# Mutating a minibinder against ribonuclease VapC

The target is the bacterial ribonuclease VapC.

Target sequence: MYMLDTNICIYIIKKRPSTVLTRFQTISSENLYISVMTVAELQYGVDKSNAKRKNQEILDDFISRLQVLPWEETAVQYYSKIRNYLEAKGTFIGNMDMLIAAHCQSKNYILVTNNIREFERIPDLKVENWI

Starting binder: QPLTQYERNVVEIGADLIADIILENGANLSEEELERIAEAEAREHLAAVKSGEISPDEVRDQLFEEAGLDPEAEGWIAFEIDDLADLLADFQ

Folding the sequences together gives this model.
């Protein structure tokens, strides 16, 4: 079970690089997830764009090919642990990245990201880089 | 010296982003010219970062300026610029 971060979603939508697109096309859609937090970031990008209708259609088509998960109370304890751990280490990742990591960890999924260096700082988070 | 697959992916990501920036600036280039220019610039960024001539943050700042974006701007292009800078940090 894979959860895709926002960057990976953008690569898939733009159909490059081929390494990412190939992995997405070969993994069954029931094994592909995104957090509603990722959907929020993508929707913000659509609403900022000049071609809102076209980009909305692209986003809707992308979302139809995988499963969107709500961010639920089960992720709360993972978020708190992640944030306190990183603060104690003096290392920070963005708030949205912490929410997505906590969501992924709460489901025991593999987070797909190109930012391995930041996410590897989170203990017990499974990560893969498709680039 | 040929690029690794990872390096080729980074160049491809950078070239696509640069092409989008050029098009949004109203350039009237053929698709072939646009791709050539964007790829050349992306390759120059990677080479300069690998040699230590410029930092990933300097590439980021240049691309924000080329896009006409405030350094605090949000949106997909700003997110893609930040993403490219993070990828380039792997080569310092």
């Amino acid at each position: 079970m894979y959860m895709l971060d926002t960057n990976i979603c953008i690569y898939i939508i733009k159909k490059r690089p081929s390494t990412v697109l190939t992995r997405f096309q070969t993994i069954s859609s029931e094994n592909l997830y995104i957090s509603v937090m990722t959907v929020a970031e993508l929707q913000y990008g659509v609403d900022k764009s000049n071609a809102k209708r076209k980009n909305q259609e692209i986003l809707d088509d992308f979302i139809s090919r995988l499963q969107v998960l709500p961010w639920e109370e089960t992720a709360v304890q993972y978020y708190s642990k992640i944030r306190n751990y990183l603060e104690a280490k003096g290392t920070f990742i963005g708030n949205m990245d912490m929410l997505i990591a906590a969501h992924c960890q709460s489901k025991n999924y593999i987070l797909v990201t190109n930012n391995i260096r930041e996410f590897e700082r989170i203990p017990d988070l499974k990560v893969e880089n498709w680039i | 010296q040929p690029l690794t697959q990872y390096e080729r992916n980074v160049v491809e990501i950078g070239a696509d982003l640069i092409a989008d920036i050029i098009l949004e600036n109203g350039a009237n280039l053929s698709e072939e010219e646009l791709e050539r220019i964007a790829e050349a610039e992306a390759r120059e960024h990677l080479a300069a970062v690998k040699s230590g001539e410029i930092s990933p943050d300097e590439v980021r700042d240049q691309l924000f300026e080329e896009a006409g974006l405030d350094p605090e701007a949000e949106g997909w292009i700003a997110f893609e610029i930040d993403d490219l800078a993070d990828l380039l940090a792997d080569f310092q």

All structures and binding effects described here were computed, and none was measured in a lab.

## Candidate 1: W76Y

In the predictions, the binder mutation W76Y appeared to impair binding. W76 had rested against the target's L42, G45 and V46 and hydrogen-bonded to the L42 backbone. Tyrosine kept that bond and touched I10 and G45, but gave up the packing on L42 and V46. The smaller ring probably covered this greasy patch less well.

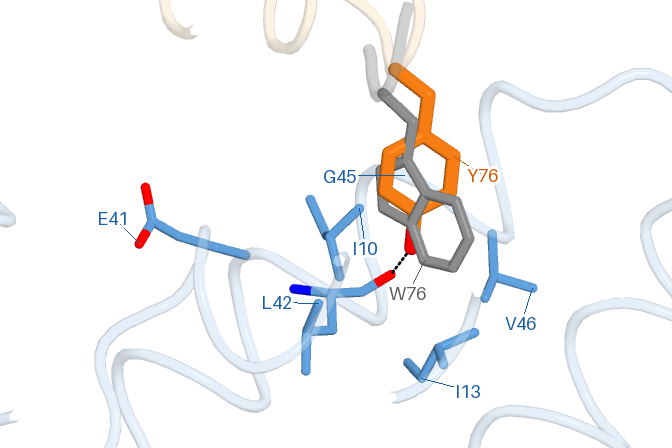
W76Y near target I10, L42, G45 and V46, with the old side chain in gray, the new one in orange and target residues in blue. Only one of the repeated predictions is pictured each time, with dashes for its possible hydrogen bonds; the text counts only contacts that most of the models share.

## Candidate 2: Y6E + D83N + D90K

Y6E + D83N + D90K came out as a far looser predicted binder than the incumbent, still the starting design. Y6 had packed on target I131, D83 had hydrogen-bonded to N7, Y11 and N114, and D90 had formed a salt bridge with R117. A charge beside isoleucine and a lysine facing arginine were both plausible problems, but the model found no reliable pose to check them against.

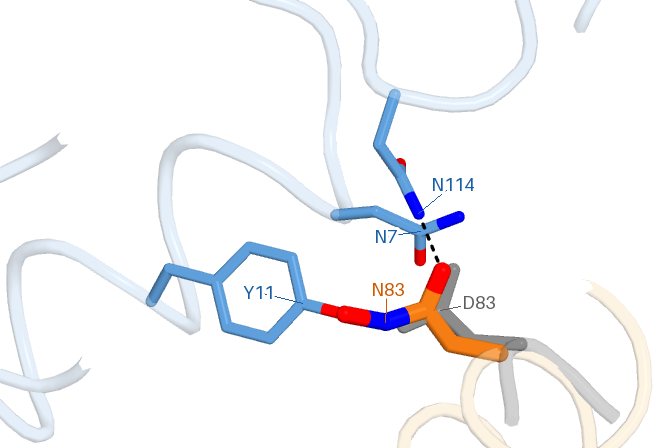
D83N with target N7, Y11 and N114.

## Candidate 3: E12F + E74V

Engineered into the incumbent, E12F + E74V loosened predicted binding. E12 had lain against target R16 and P17, whereas phenylalanine only grazed R16. Valine at 74 still packed on target Y44 but could not keep the hydrogen bond to it. This candidate alone could not show which loss mattered.

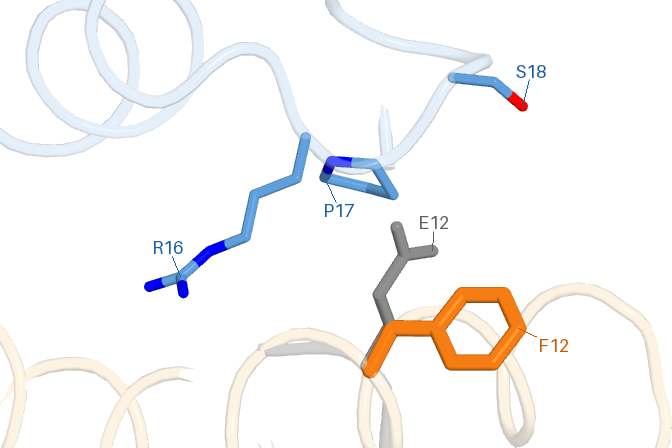
E12F beside target R16, P17 and S18.

## Candidate 4: N9M

As a variant of the incumbent, N9M was predicted to be a much weaker binder. N9 had nestled against target P17 and I131 while hydrogen-bonding to T19. Methionine is longer and lacks the amide for that bond, which may be why no convincing complex emerged.

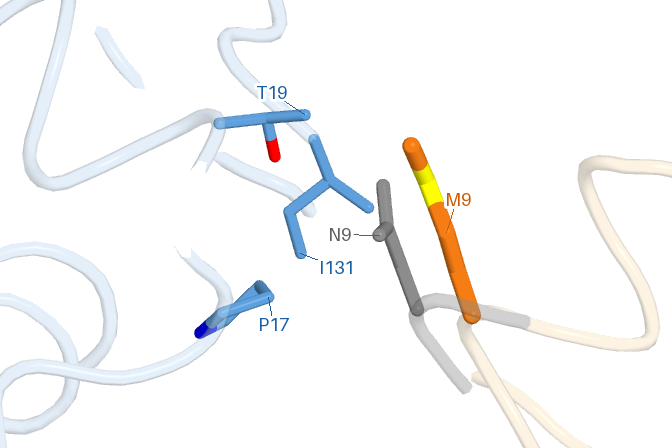
N9M with target P17, T19 and I131.

## Candidate 5: N9A + D20T + E80A

After N9A + D20T + E80A, the binder showed a loss in computed affinity. Alanine at 9 kept only target P17. D20T gave up a salt bridge to K14, and E80A lost bridges to K14 and R16 along with packing on I10. Stripping acids from around this basic patch was a likely cost, though it could not be separated from the change at 9.

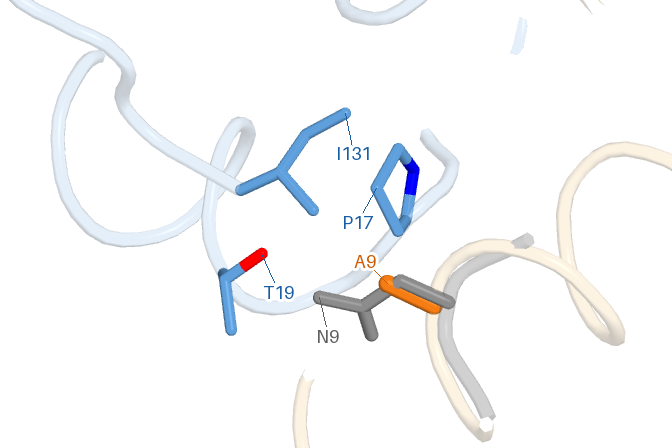
N9A with target P17, T19 and I131.

## Candidate 6: N9V + E74V

Given N9V + E74V, the binder was expected to bind worse. Like alanine, valine at 9 touched target P17 but lost I131 and the hydrogen bond to T19. V74 again packed on Y44 without bonding to it.

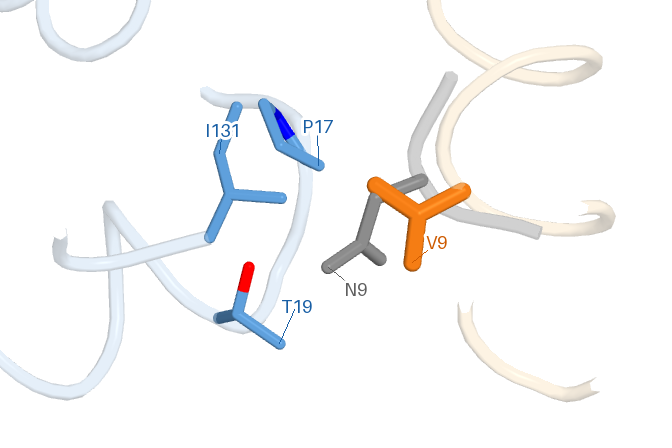
N9V with target P17, T19 and I131.

## Candidate 7: E74V

E74V alone appeared to improve predicted binding, and it became the incumbent. The contacts did not explain the gain: this loop residue lost both its bond and its packing with target Y44 and merely brushed K48. The result did point to E12F and N9V as the likely liabilities in candidates 3 and 6.

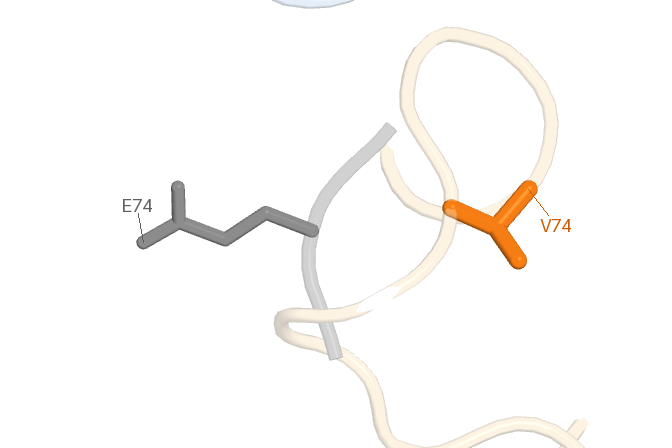
E74V, with the old binder laid onto the new pose and no target residue near enough to draw.

## Candidate 8: V74E + F79W + D83N

V74E + F79W + D83N was modelled as tighter than the incumbent, and all three mutations were carried forward. The restored E74 packed on target Y44. F79 had been touching I10, while the larger tryptophan reached T6, E41 and Y44. N83 kept the hydrogen bonds to Y11 and N114 without aspartate's charge.

Since position 74 had simply reverted, the advance over the start lay with F79W and D83N, in unknown shares. It also made D83N a less likely culprit in candidate 2.

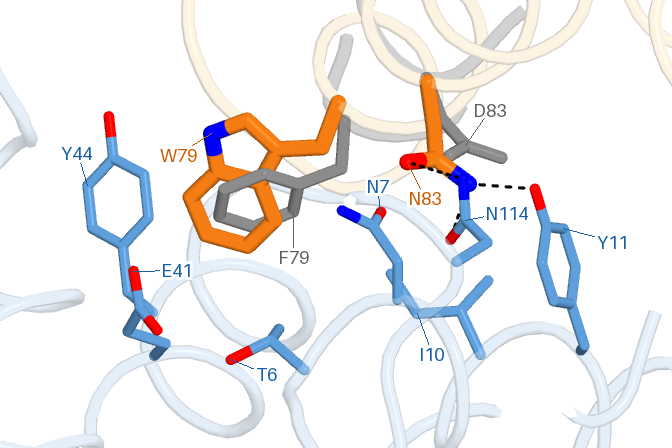
D83N and F79W among target T6, N7, Y11, E41, Y44 and N114.

## Candidate 9: Y6R

Introduced into the new incumbent, Y6R sharply loosened predicted binding. Tyrosine had packed on target I131, but arginine left it and made only glancing contact with N129. A flexible, charged side chain was probably a poor substitute for a ring against that hydrophobic residue.

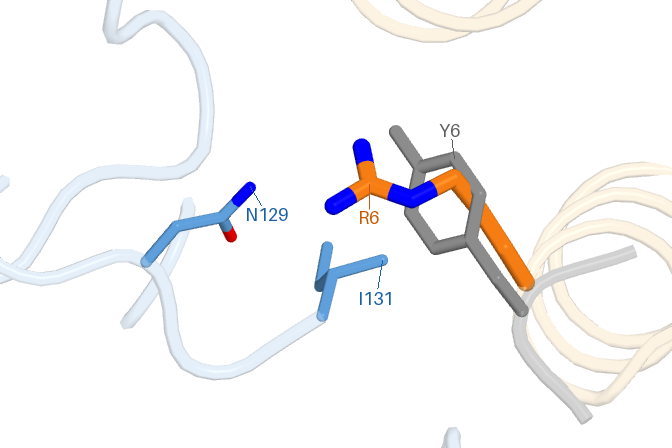
Y6R near target N129 and I131.

## Candidate 10: E12K

The E12K variant was a weaker binder in the model. Lysine lost glutamate's contacts with target R16 and P17, and nearby N9 lost its hold on P17 and T19. Repulsion from R16 may have contributed, although neutral phenylalanine had also sat poorly here.

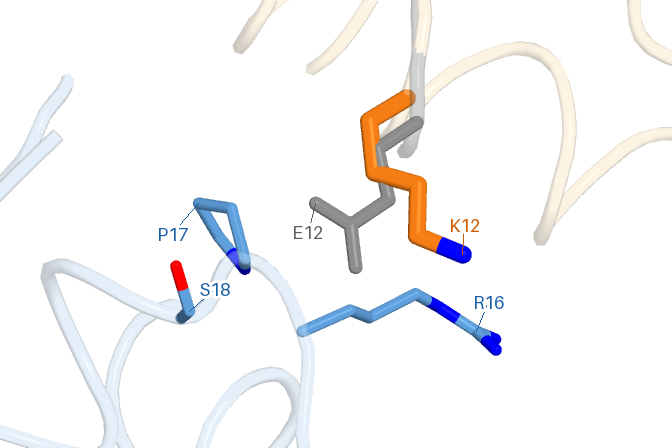
E12K beside target R16, P17 and S18.

## Candidate 11: E74M

E74M brought a large drop in predicted affinity. Methionine packed on target Y44 just as glutamate had, so the local contacts offered no explanation. The binder's W76 did lose I10 and L42, hinting at a wider shift. Valine's earlier gain, in a different background, argued against a simple need for charge at 74.

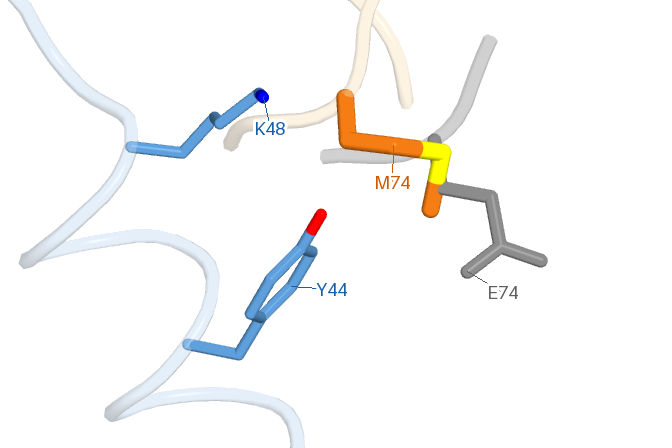
E74M near target Y44 and K48.

## Candidate 12: F64R + I77M

With F64R + I77M, the binder was expected to bind better, and this pair joined the incumbent. Neither position touched the target consistently, before or after. Elsewhere, binder Q5 gained packing on T19 and N83 a hydrogen bond to N7, while D86 lost a backbone bond to R117. The effect was presumably indirect, perhaps through how the binder's helices settled, and neither mutation was tested alone.

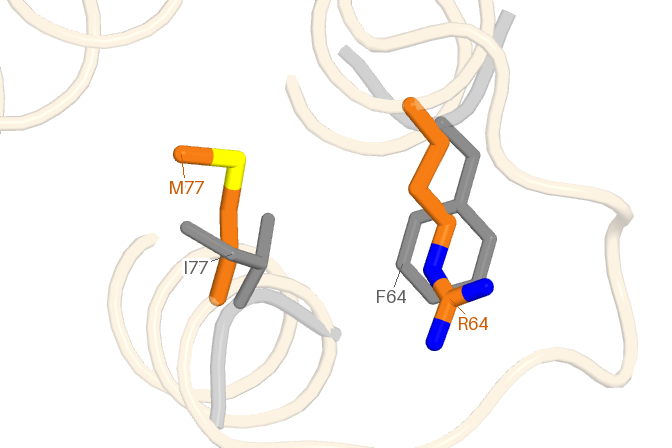
F64R and I77M, with no target residue close enough to be drawn.

## Candidate 13: E12W

E12W appeared to impair predicted binding severely. Tryptophan kept target P17 and added S18 but lost R16, and binder Q5 came away from T19. Like phenylalanine and lysine, it failed to hold R16, suggesting that glutamate's fit beside that arginine mattered more than bulk.

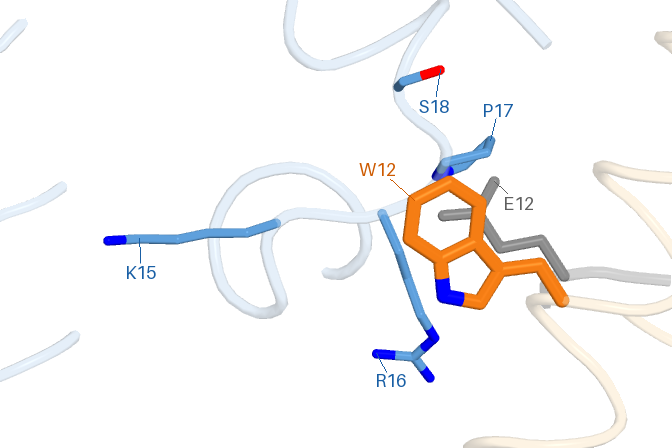
E12W near target K15, R16, P17 and S18.

## Candidate 14: D20E + E74P + N83Q

D20E + E74P + N83Q registered as far looser than the incumbent in the predictions. E20 preserved the salt bridge to target K14. Proline at 74 left Y44 and only skimmed K48, while the longer Q83 bonded to N7 and N114 but lost Y11. A stiffened loop or an overlong amide could each have been responsible.

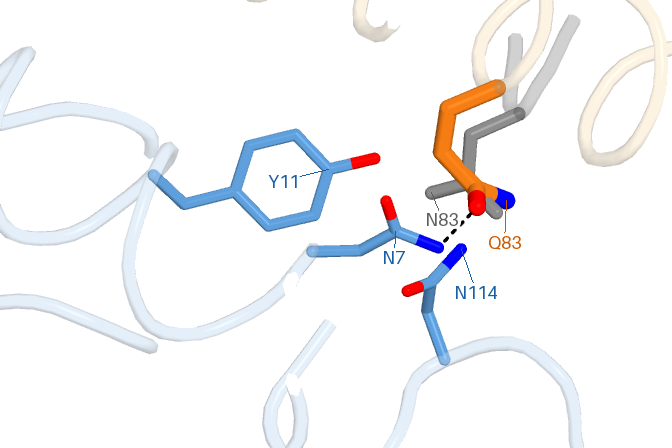
N83Q with target N7, Y11 and N114.

## Candidate 15: I13P + L17F + E80D

Built into the incumbent, I13P + L17F + E80D greatly weakened predicted binding. I13 had packed on target Y11 and P17, L17 had been at the fringe of R16, and E80 had touched I10 and formed a salt bridge with R16. The new pose was too uncertain to interpret. Proline inside the first helix was the obvious suspect, though a shortened acid at 80 might also have fallen short of R16.

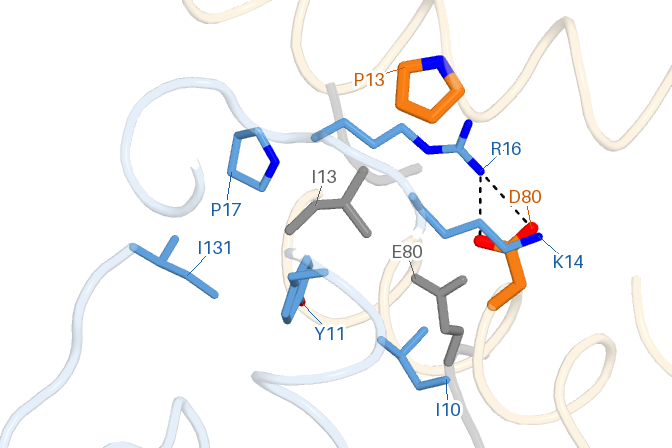
E80D and I13P near target I10, Y11, K14, R16 and P17.

## Candidate 16: I13M

On its own, I13M made a much weaker predicted binder. Methionine kept target Y11 and P17 and even added I131, but binder E80 lost its salt bridge to R16. The site may need isoleucine's compact, branched shape, and touching more of the target was no guarantee of a better fit.

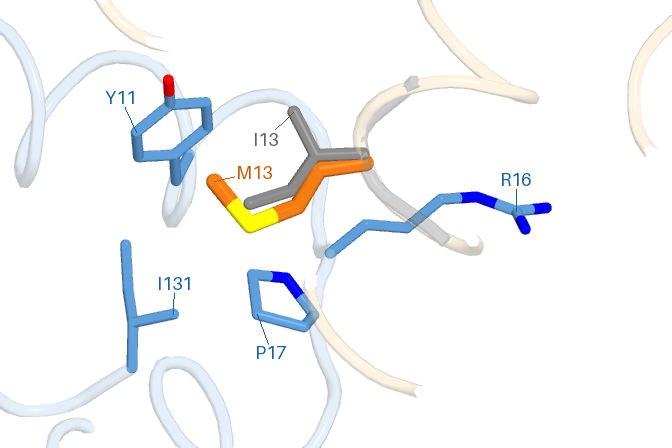
I13M among target Y11, R16, P17 and I131.

## Candidate 17: Y6I + E12R + I13Y

After Y6I + E12R + I13Y, computed affinity fell steeply, and no dependable pose remained. The mutations replaced the ring on target I131, put a positive charge beside R16 and enlarged the residue against Y11 and P17. All three positions had already proved sensitive, so none could be singled out.

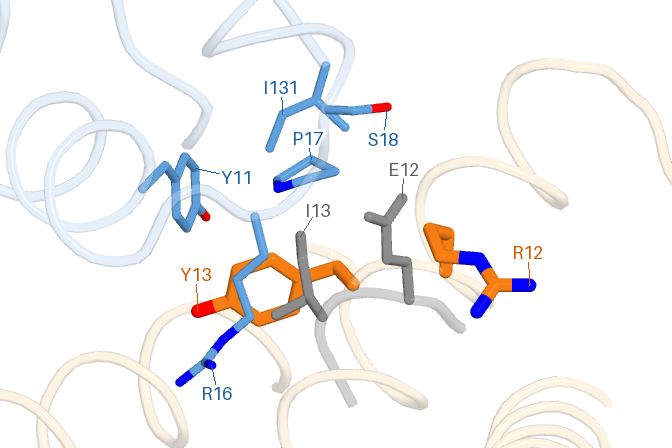
I13Y and E12R near target Y11, R16, P17, S18 and I131.

## Candidate 18: E74S + W76F + W79Y

Given E74S + W76F + W79Y, the binder was predicted to bind far worse. S74 formed hydrogen bonds with target Y44 and, through the backbone, K48. However, F76 lost I13, V46 and the bond to the L42 backbone, and Y79 traded packing on T6, E41 and Y44 for faint contact with N7 and E41. Shrinking both tryptophans probably cost more than the new bonds returned.

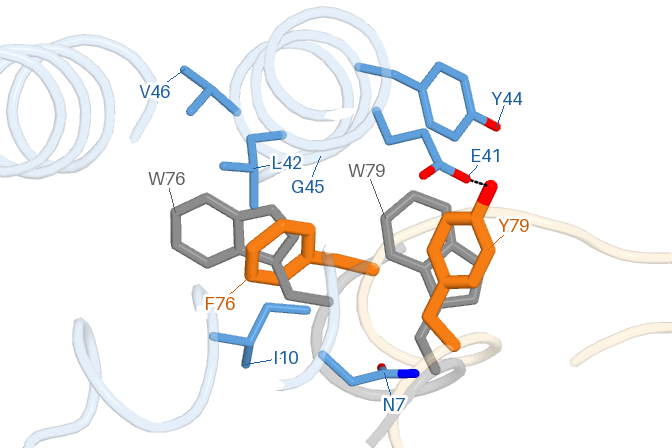
W76F and W79Y among target N7, I10, E41, L42, Y44, G45 and V46.

## The final design

Candidate 12 was the best overall, differing from the start by F64R + I77M + F79W + D83N. It was predicted to bind far better than the starting design, with a confidently modelled interface.

Final binder: QPLTQYERNVVEIGADLIADIILENGANLSEEELERIAEAEAREHLAAVKSGEISPDEVRDQLREEAGLDPEAEGWMAWEIDNLADLLADFQ

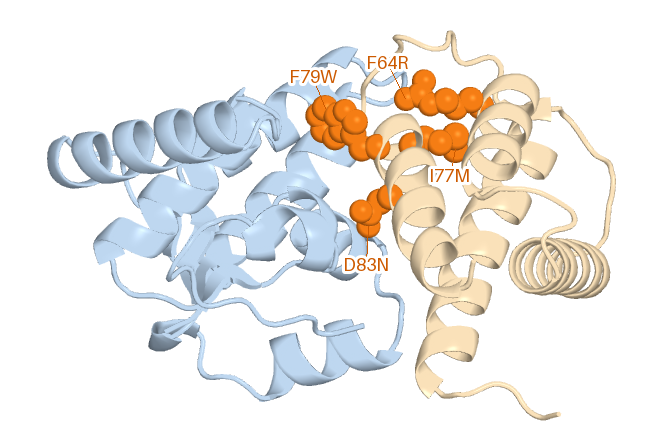
The final complex, with the target in pale blue, the binder in pale orange and side chains that differ from the start as orange spheres.

## What VapC wants from a binder

On the binder's fourth helix, the predictions favored large rings: W76 against target I10, I13, L42, G45 and V46, and W79 against T6, E41 and Y44. They also favored a short polar residue at 83, bonding to N7, Y11 and N114. The evidence at 79 and 83 came only from combined mutations.

On the first helix, they favored a precise fit: Y6 on target I131, N9 bonding to T19, E12 beside R16 and P17, and I13 on Y11 and P17. The best design also paired binder D16 and E80 with target R16, D20 with K14, and D90 with R117, though none of those bridges was tested in isolation.

The models argued against smaller rings at 76, positive charges at 6 or 12, aromatics at 12, nonpolar residues at 9, and methionine at 13 or 74. Loop position 74 otherwise followed no simple rule, and the gain from 64 and 77 suggested that residues outside the interface also deserve a look.